User: The target is a GIY-YIG nuclease family protein from Enterobacterales, and the binder is a 67-residue minibinder with three helices.

Target sequence: MMEHLYIAKVRNIHTGTCYVKLGYSSNVIQRMKQLITHNIHFEYSEFQLFEHESKLIGYIHDERRVHNLFSRFRAGIRKNVMPDGNTECYDSLYRHDITTQLEKIGYHCIYDEAVEVMNPVNMFIWQ

Starting binder: MFTMREDRRLVRLVAFLYIRAEKNGTPEQRERFWRLIMAYLKEMDSEEGREFLKEFKREIERRRRRR

Backbone model:
């Protein structure tokens, strides 16, 4: 079983409102498929995966810890609008703060979808 | 049928994880990841599966050439 934490941009396709979601998965391939196909009200993008520097399990407890730290800033999305993960979303302005907290706990981004869609030649040029 | 734009996001993720496991993984980690890929492919019909594998192989070759 491979555990990951992930962050994604979430856009309400009807209002244009953007959020950031912090999530956990033990099967990130299936999770990403779910996020891609869950498009009735929301579009997910800018997907990032995080791995801990030393531990292999227990990521779900760290996710809960970070959600608790930011709990007063939850977006308040109703469950009937977002049946899965409605309490895991925040104003998009909190993405950096959440990422910083993950790094303090020992997580590092191992996959950044926005970077992966860029032309690899462009990345080579920067070196 | 493989839907192109959205499913390429999955191909990139799966290819990344495959290469990462190949280069940095223990034999156990590689086997676990391979099982996840195969389980995912089993959920596809034969046409979707062929298109996914075609794009997956292309992405793997791109990553190997640049490394």
């Amino acid at each position: 079983m491979m555990e990951h934490l992930y962050i994604a941009k979430v856009r309400n396709i009807h209002t244009g409102t953007c959020y950031v979601k912090l999530g956990y998965s033990s099967n990130v391939i299936q999770r990403m498929k779910q996020l891609i196909t869950h498009n009735i009200h929301f579009e997910y993008s800018e997907f990032q995966l995080f791995e801990h520097e030393s531990k292999l399990i227990g990521y779900i407890h760290d996710e809960r810890r970070v959600h608790n730290l930011f709990s007063r800033f939850r977006a308040g999305i109703r469950k009937n609008v977002m049946p899965d993960g409605n309490t895991e979303c925040y104003d998009s302005l909190y993405r950096h703060d959440i990422t910083t907290q993950l790094e303090k706990i020992g997580y590092h981004c191992i996959y950044d979808e926005a970077v992966e869609v860029m032309n690899p030649v462009n990345m080579f040029i920067w070196q | 049928m493989f839907t192109m734009r959205e499913d390429r996001r999955l191909v990139r993720l799966v290819a990344f994880l495959y290469i990462r496991a190949e280069k940095n993984g223990t034999p156990e980690q590689r086997e676990r990841f391979w099982r996840l890929i195969m389980a995912y492919l089993k959920e596809m019909d034969s046409e979707e599966g062929r298109e996914f594998l075609k794009e997956f192989k292309r992405e793997i070759e791109r990553r190997r050439r640049r490394r």

What is the site like?

Reply: It combines a hydrophobic surface, including target I29, M32, I36, I110 and Y111, with the charged target residues K33, E51, E113 and E116. The binder's first helix supplies most of the contacts. All structures and binding effects described here are computed, not measured.

User: What does L36Q/Y40V do?

Reply: It scores above the start and becomes the incumbent. On helix 2, binder L36 only grazes target N27 and I29, whereas Q36 rests against N27 and hydrogen-bonds to the target S26 backbone. Binder V40 keeps the tyrosine's contacts with target I29 and K33 and adds Q30. A polar anchor and a compact neighbor may fit more closely, though neither substitution is tested alone.

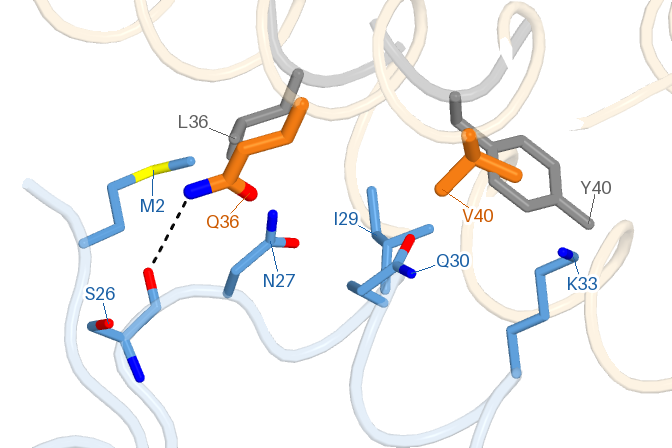
L36Q/Y40V near target S26, N27, I29, Q30 and K33, with old side chains gray, new ones orange and target residues blue. Throughout, dashed lines are the polar contacts of just the one model drawn; the discussion ignores those that don't recur across predictions.

User: And adding R20Y/L41V?

Reply: The modelled interaction gets stronger, so both carry forward. On helix 1, binder R20 forms a salt bridge with target E51 and touches I110. Y20 lies against both and hydrogen-bonds to E51, suggesting that a ring with a hydroxyl suits this partly polar patch. Binder position 41 makes no lasting contact either way.

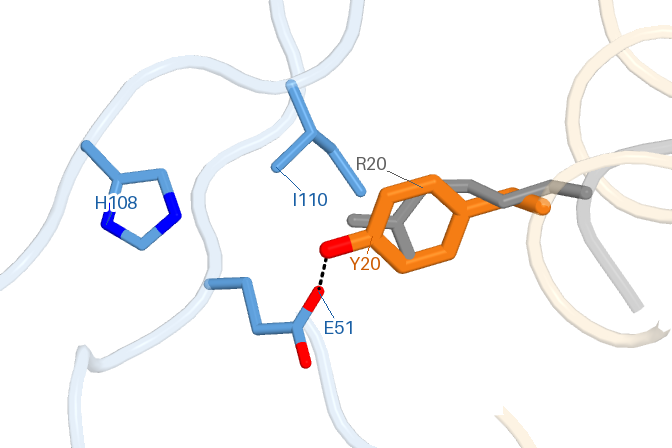
R20Y with target E51, H108 and I110.

User: How does F16A/R58A fare?

Reply: It scores below the incumbent. Binder F16, on helix 1, spans target I110 and Y111, while alanine reaches only Y111. Lost hydrophobic coverage is the likely cost, since binder position 58 stays off the interface.

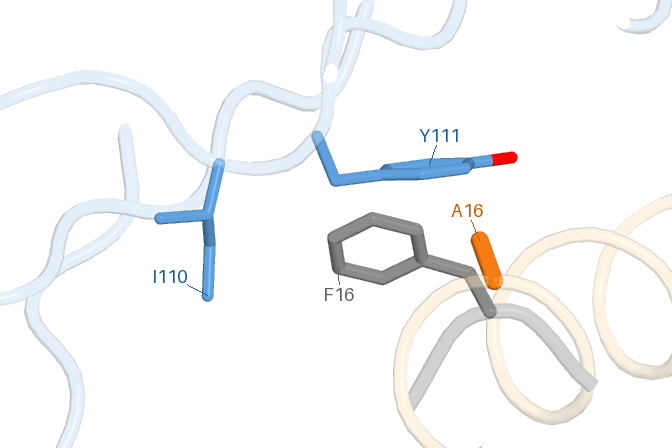
F16A with target I110 and Y111.

User: What about L13Q/Q29P?

Reply: The calculation strongly disfavors it. Binder L13, on helix 1, sits against target M32, L49 and Y111. Glutamine gains a hydrogen bond to target E113 but loses L49, and the binder shifts. Burying an amide here may be costly, but proline could also distort helix 2, where binder position 29 just brushes target M2.

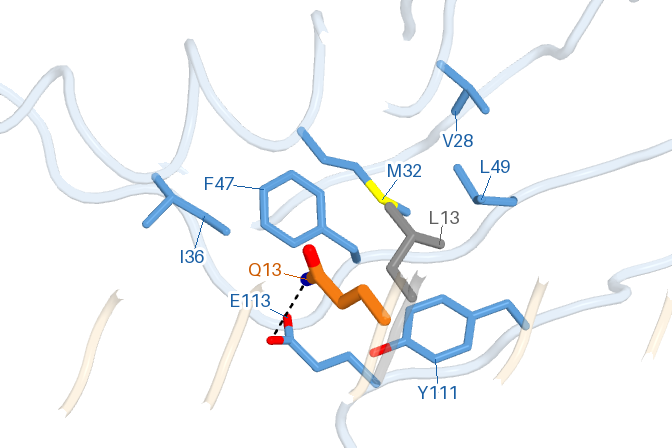
L13Q with target M32, L49, Y111 and E113.

User: What happens with E59K/I60K?

Reply: This design is much less likely to bind, by the model. Neither original helix 3 residue holds onto the target. Binder K59 now meets target W126, but the binder repositions, losing contacts with target I29, Q30 and L49. The added positive charge or the lost isoleucine may disturb the helical bundle.

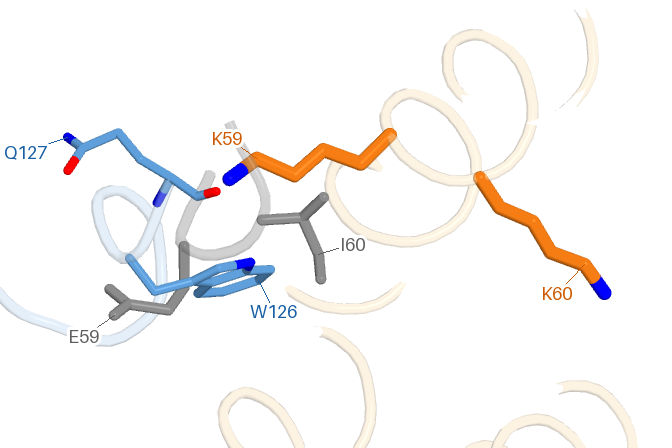
E59K/I60K with target W126 and Q127, the old binder overlaid on the new pose.

User: And L13V/Y20A?

Reply: The modelled interaction gets weaker. Binder V13 keeps target M32 and Y111 but misses L49, while binder A20 gives up the tyrosine's hold on target E51 and I110. The pose also moves. Either truncation could be responsible on this evidence.

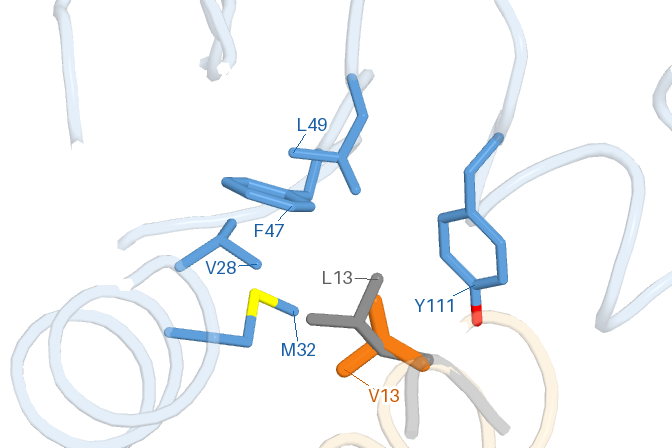
L13V with target M32, L49 and Y111.

User: How about R9W/L10F?

Reply: It is disfavored by the calculation. On helix 1, binder R9 hydrogen-bonds to the target Y44 backbone and pairs with target E113. Tryptophan keeps the packing against target M32 and I36 and adds F47, but makes neither polar link. Binder F10 adds target I36 to the leucine's M32 and K33. The extra packing apparently cannot replace the polar contacts, including those lost between binder E43 and target Q30 and K33.

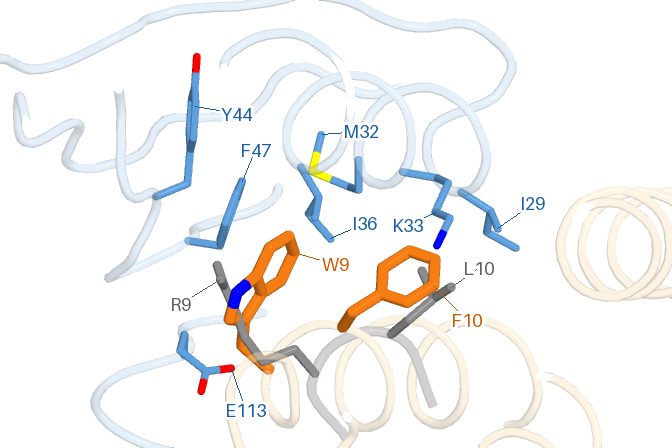
R9W/L10F with target M32, K33, I36, Y44, F47 and E113.

User: What does E6Y/R9F give?

Reply: It scores far below the incumbent. Binder Y6 keeps the glutamate's contact with target I36 and adds K33. Binder F9 touches target M32, I36, F47 and E113, without the salt bridge or backbone hydrogen bond. This again suggests a need for arginine's charged tip, although E6Y may share the blame.

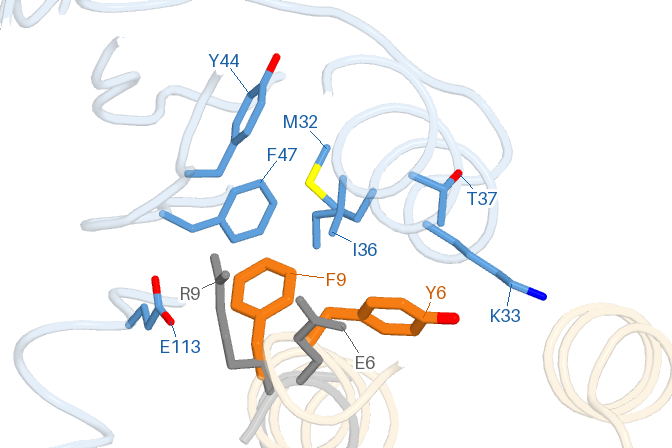
E6Y/R9F with target K33, I36, Y44, F47 and E113.

User: And R8H/L17N?

Reply: The modelled interaction gets much weaker. Binder L17, on helix 1, nestles against target I29 and L49, whereas asparagine only skims target H4, V28 and L49. Binder position 8 has no stable target partner, so a short polar side chain on a hydrophobic patch is the likelier cause.

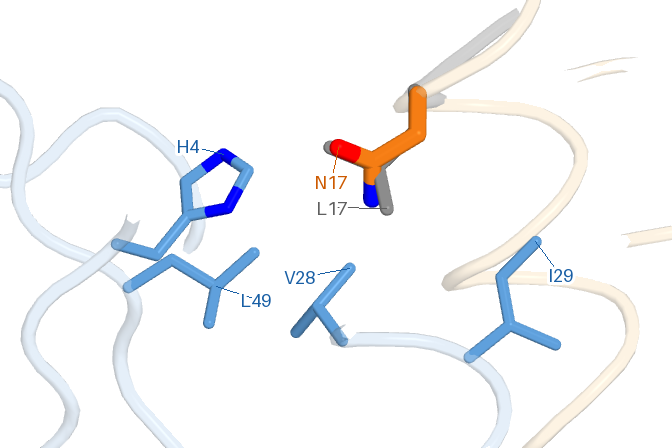
L17N with target H4, V28, I29 and L49.

User: What about L13V/E55A?

Reply: It scores about level with the incumbent, which stays. Binder V13 again loses target L49 while keeping M32 and Y111, and binder position 55 is outside the interface. Valine seems tolerable here, which points to Y20A as the main liability in L13V/Y20A.

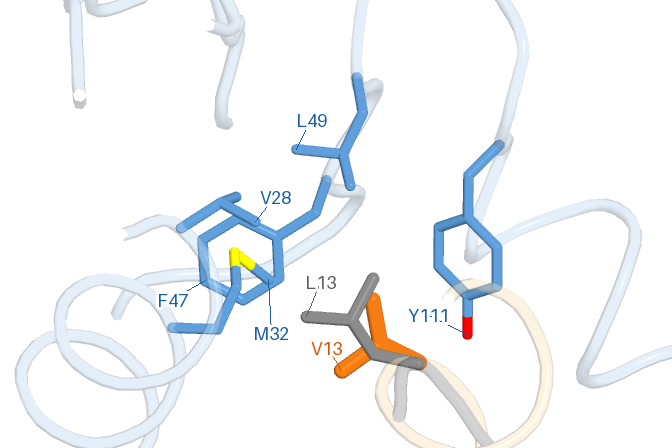
L13V with target V28, M32, F47, L49 and Y111.

User: How does V40S/R58Y compare?

Reply: By the model, it is less likely to bind. Binder S40 trades valine's packing against target I29 and Q30 for hydrogen bonding to K33, and binder E43 loses its hydrogen bond to target Q30. Binder position 58 remains unengaged. Nonpolar contact at position 40 may be worth more than the new bonds.

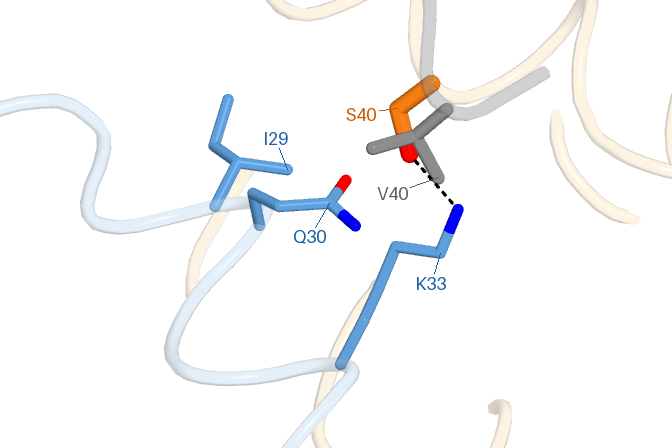
V40S with target I29, Q30 and K33.

User: And Y20V/R65I?

Reply: The calculation disfavors it. Like alanine, valine at binder position 20 fails to engage target E51 and I110, while binder position 65 has no persistent contact before or after. That patch appears to need a longer side chain with a polar end.

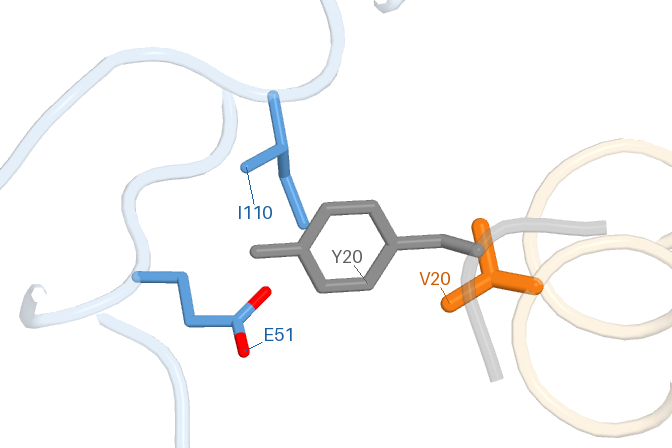
Y20V with target E51 and I110.

User: What happens with L13F/I19V?

Reply: It is favored by the calculation and becomes the incumbent. Binder F13 retains target M32, L49 and Y111 and extends to V28, I29 and F47. The ring probably fills this hydrophobic pocket more completely, even though binder V40 loses target I29 and binder E43 loses its bond to target Q30. Binder position 19 makes no regular contact, but its contribution is not separated out.

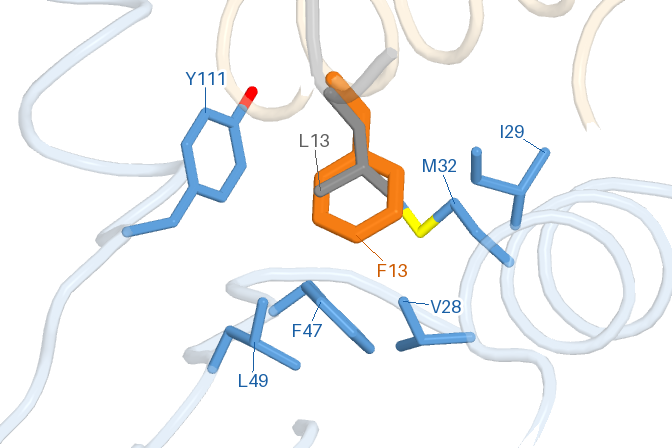
L13F with target V28, I29, M32, F47, L49 and Y111.

User: What does M38G/S46K do?

Reply: It scores below the new incumbent. Neither position, on helices 2 and 3 respectively, engages the target, so direct contacts do not explain this. Glycine may loosen helix 2, which would fit binder F13 and F33 both losing target I29.

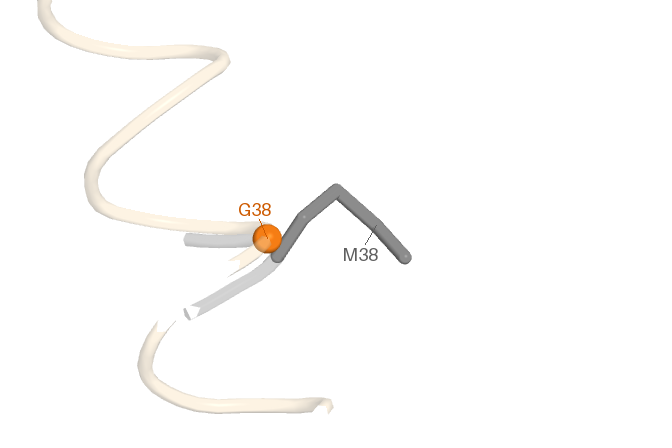
M38G, with no target residue near enough to draw.

User: How about R8E/I37L?

Reply: The modelled interaction weakens. Binder I37, on helix 2, touches target I29, but leucine does not, and the binder settles differently, with its Q36 leaving target N27. Side-chain shape may matter here, though the charge reversal at binder position 8 could contribute without a direct contact.

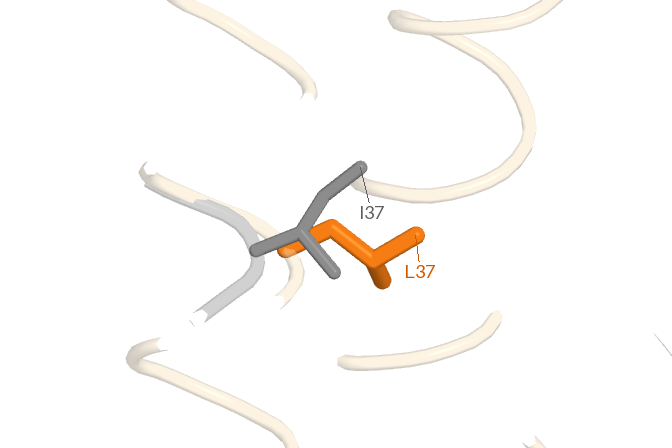
I37L, with the old binder overlaid on the new pose and no target residue near enough to draw.

User: And R8K/Q36M?

Reply: This design is less likely to bind, according to the model. Binder M36 meets target N27 and I29 just as glutamine does in the incumbent, and binder position 8 still has no partner. Binder F33 loses target I29 while binder E43 regains target Q30, so the contacts offer no clear explanation.

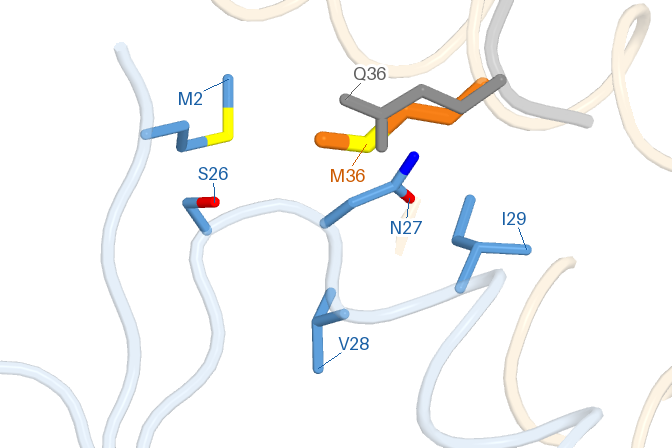
Q36M with target S26, N27 and I29.

User: Which design is best overall?

Reply: The one carrying L13F/I19V/R20Y/L36Q/Y40V/L41V, which scores far above the start and has a confidently predicted interface.

Its sequence: MFTMREDRRLVRFVAFLYVYAEKNGTPEQRERFWRQIMAVVKEMDSEEGREFLKEFKREIERRRRRR

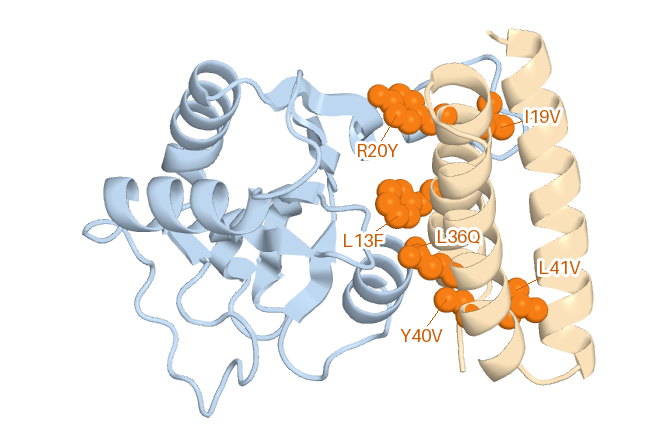
The final complex, with the target pale blue, the binder pale orange and side chains that differ from the start as orange spheres.

User: What does this target want from a binder?

Reply: The predictions favor a hydrophobic face on helix 1: phenylalanine at 13 in the pocket around target M32, F47 and L49, supported by binder L10, F16 and L17. They also favor polar anchors on either side, with binder R9 reaching target Y44 and E113, and binder Y20 reaching target E51. On helix 2, they prefer binder Q36 and I37 near target I29, and a compact valine at 40. Binder E43 and R63 add salt bridges to target K33 and E116.

Designs score lower with aromatics at binder position 9, polar residues at 13 or 17, serine at 40, or small side chains at 16 or 20. Proline or glycine in helix 2 and lysines at 59 and 60 also look best avoided. Because the substitutions come in pairs, these preferences for single positions remain inferences.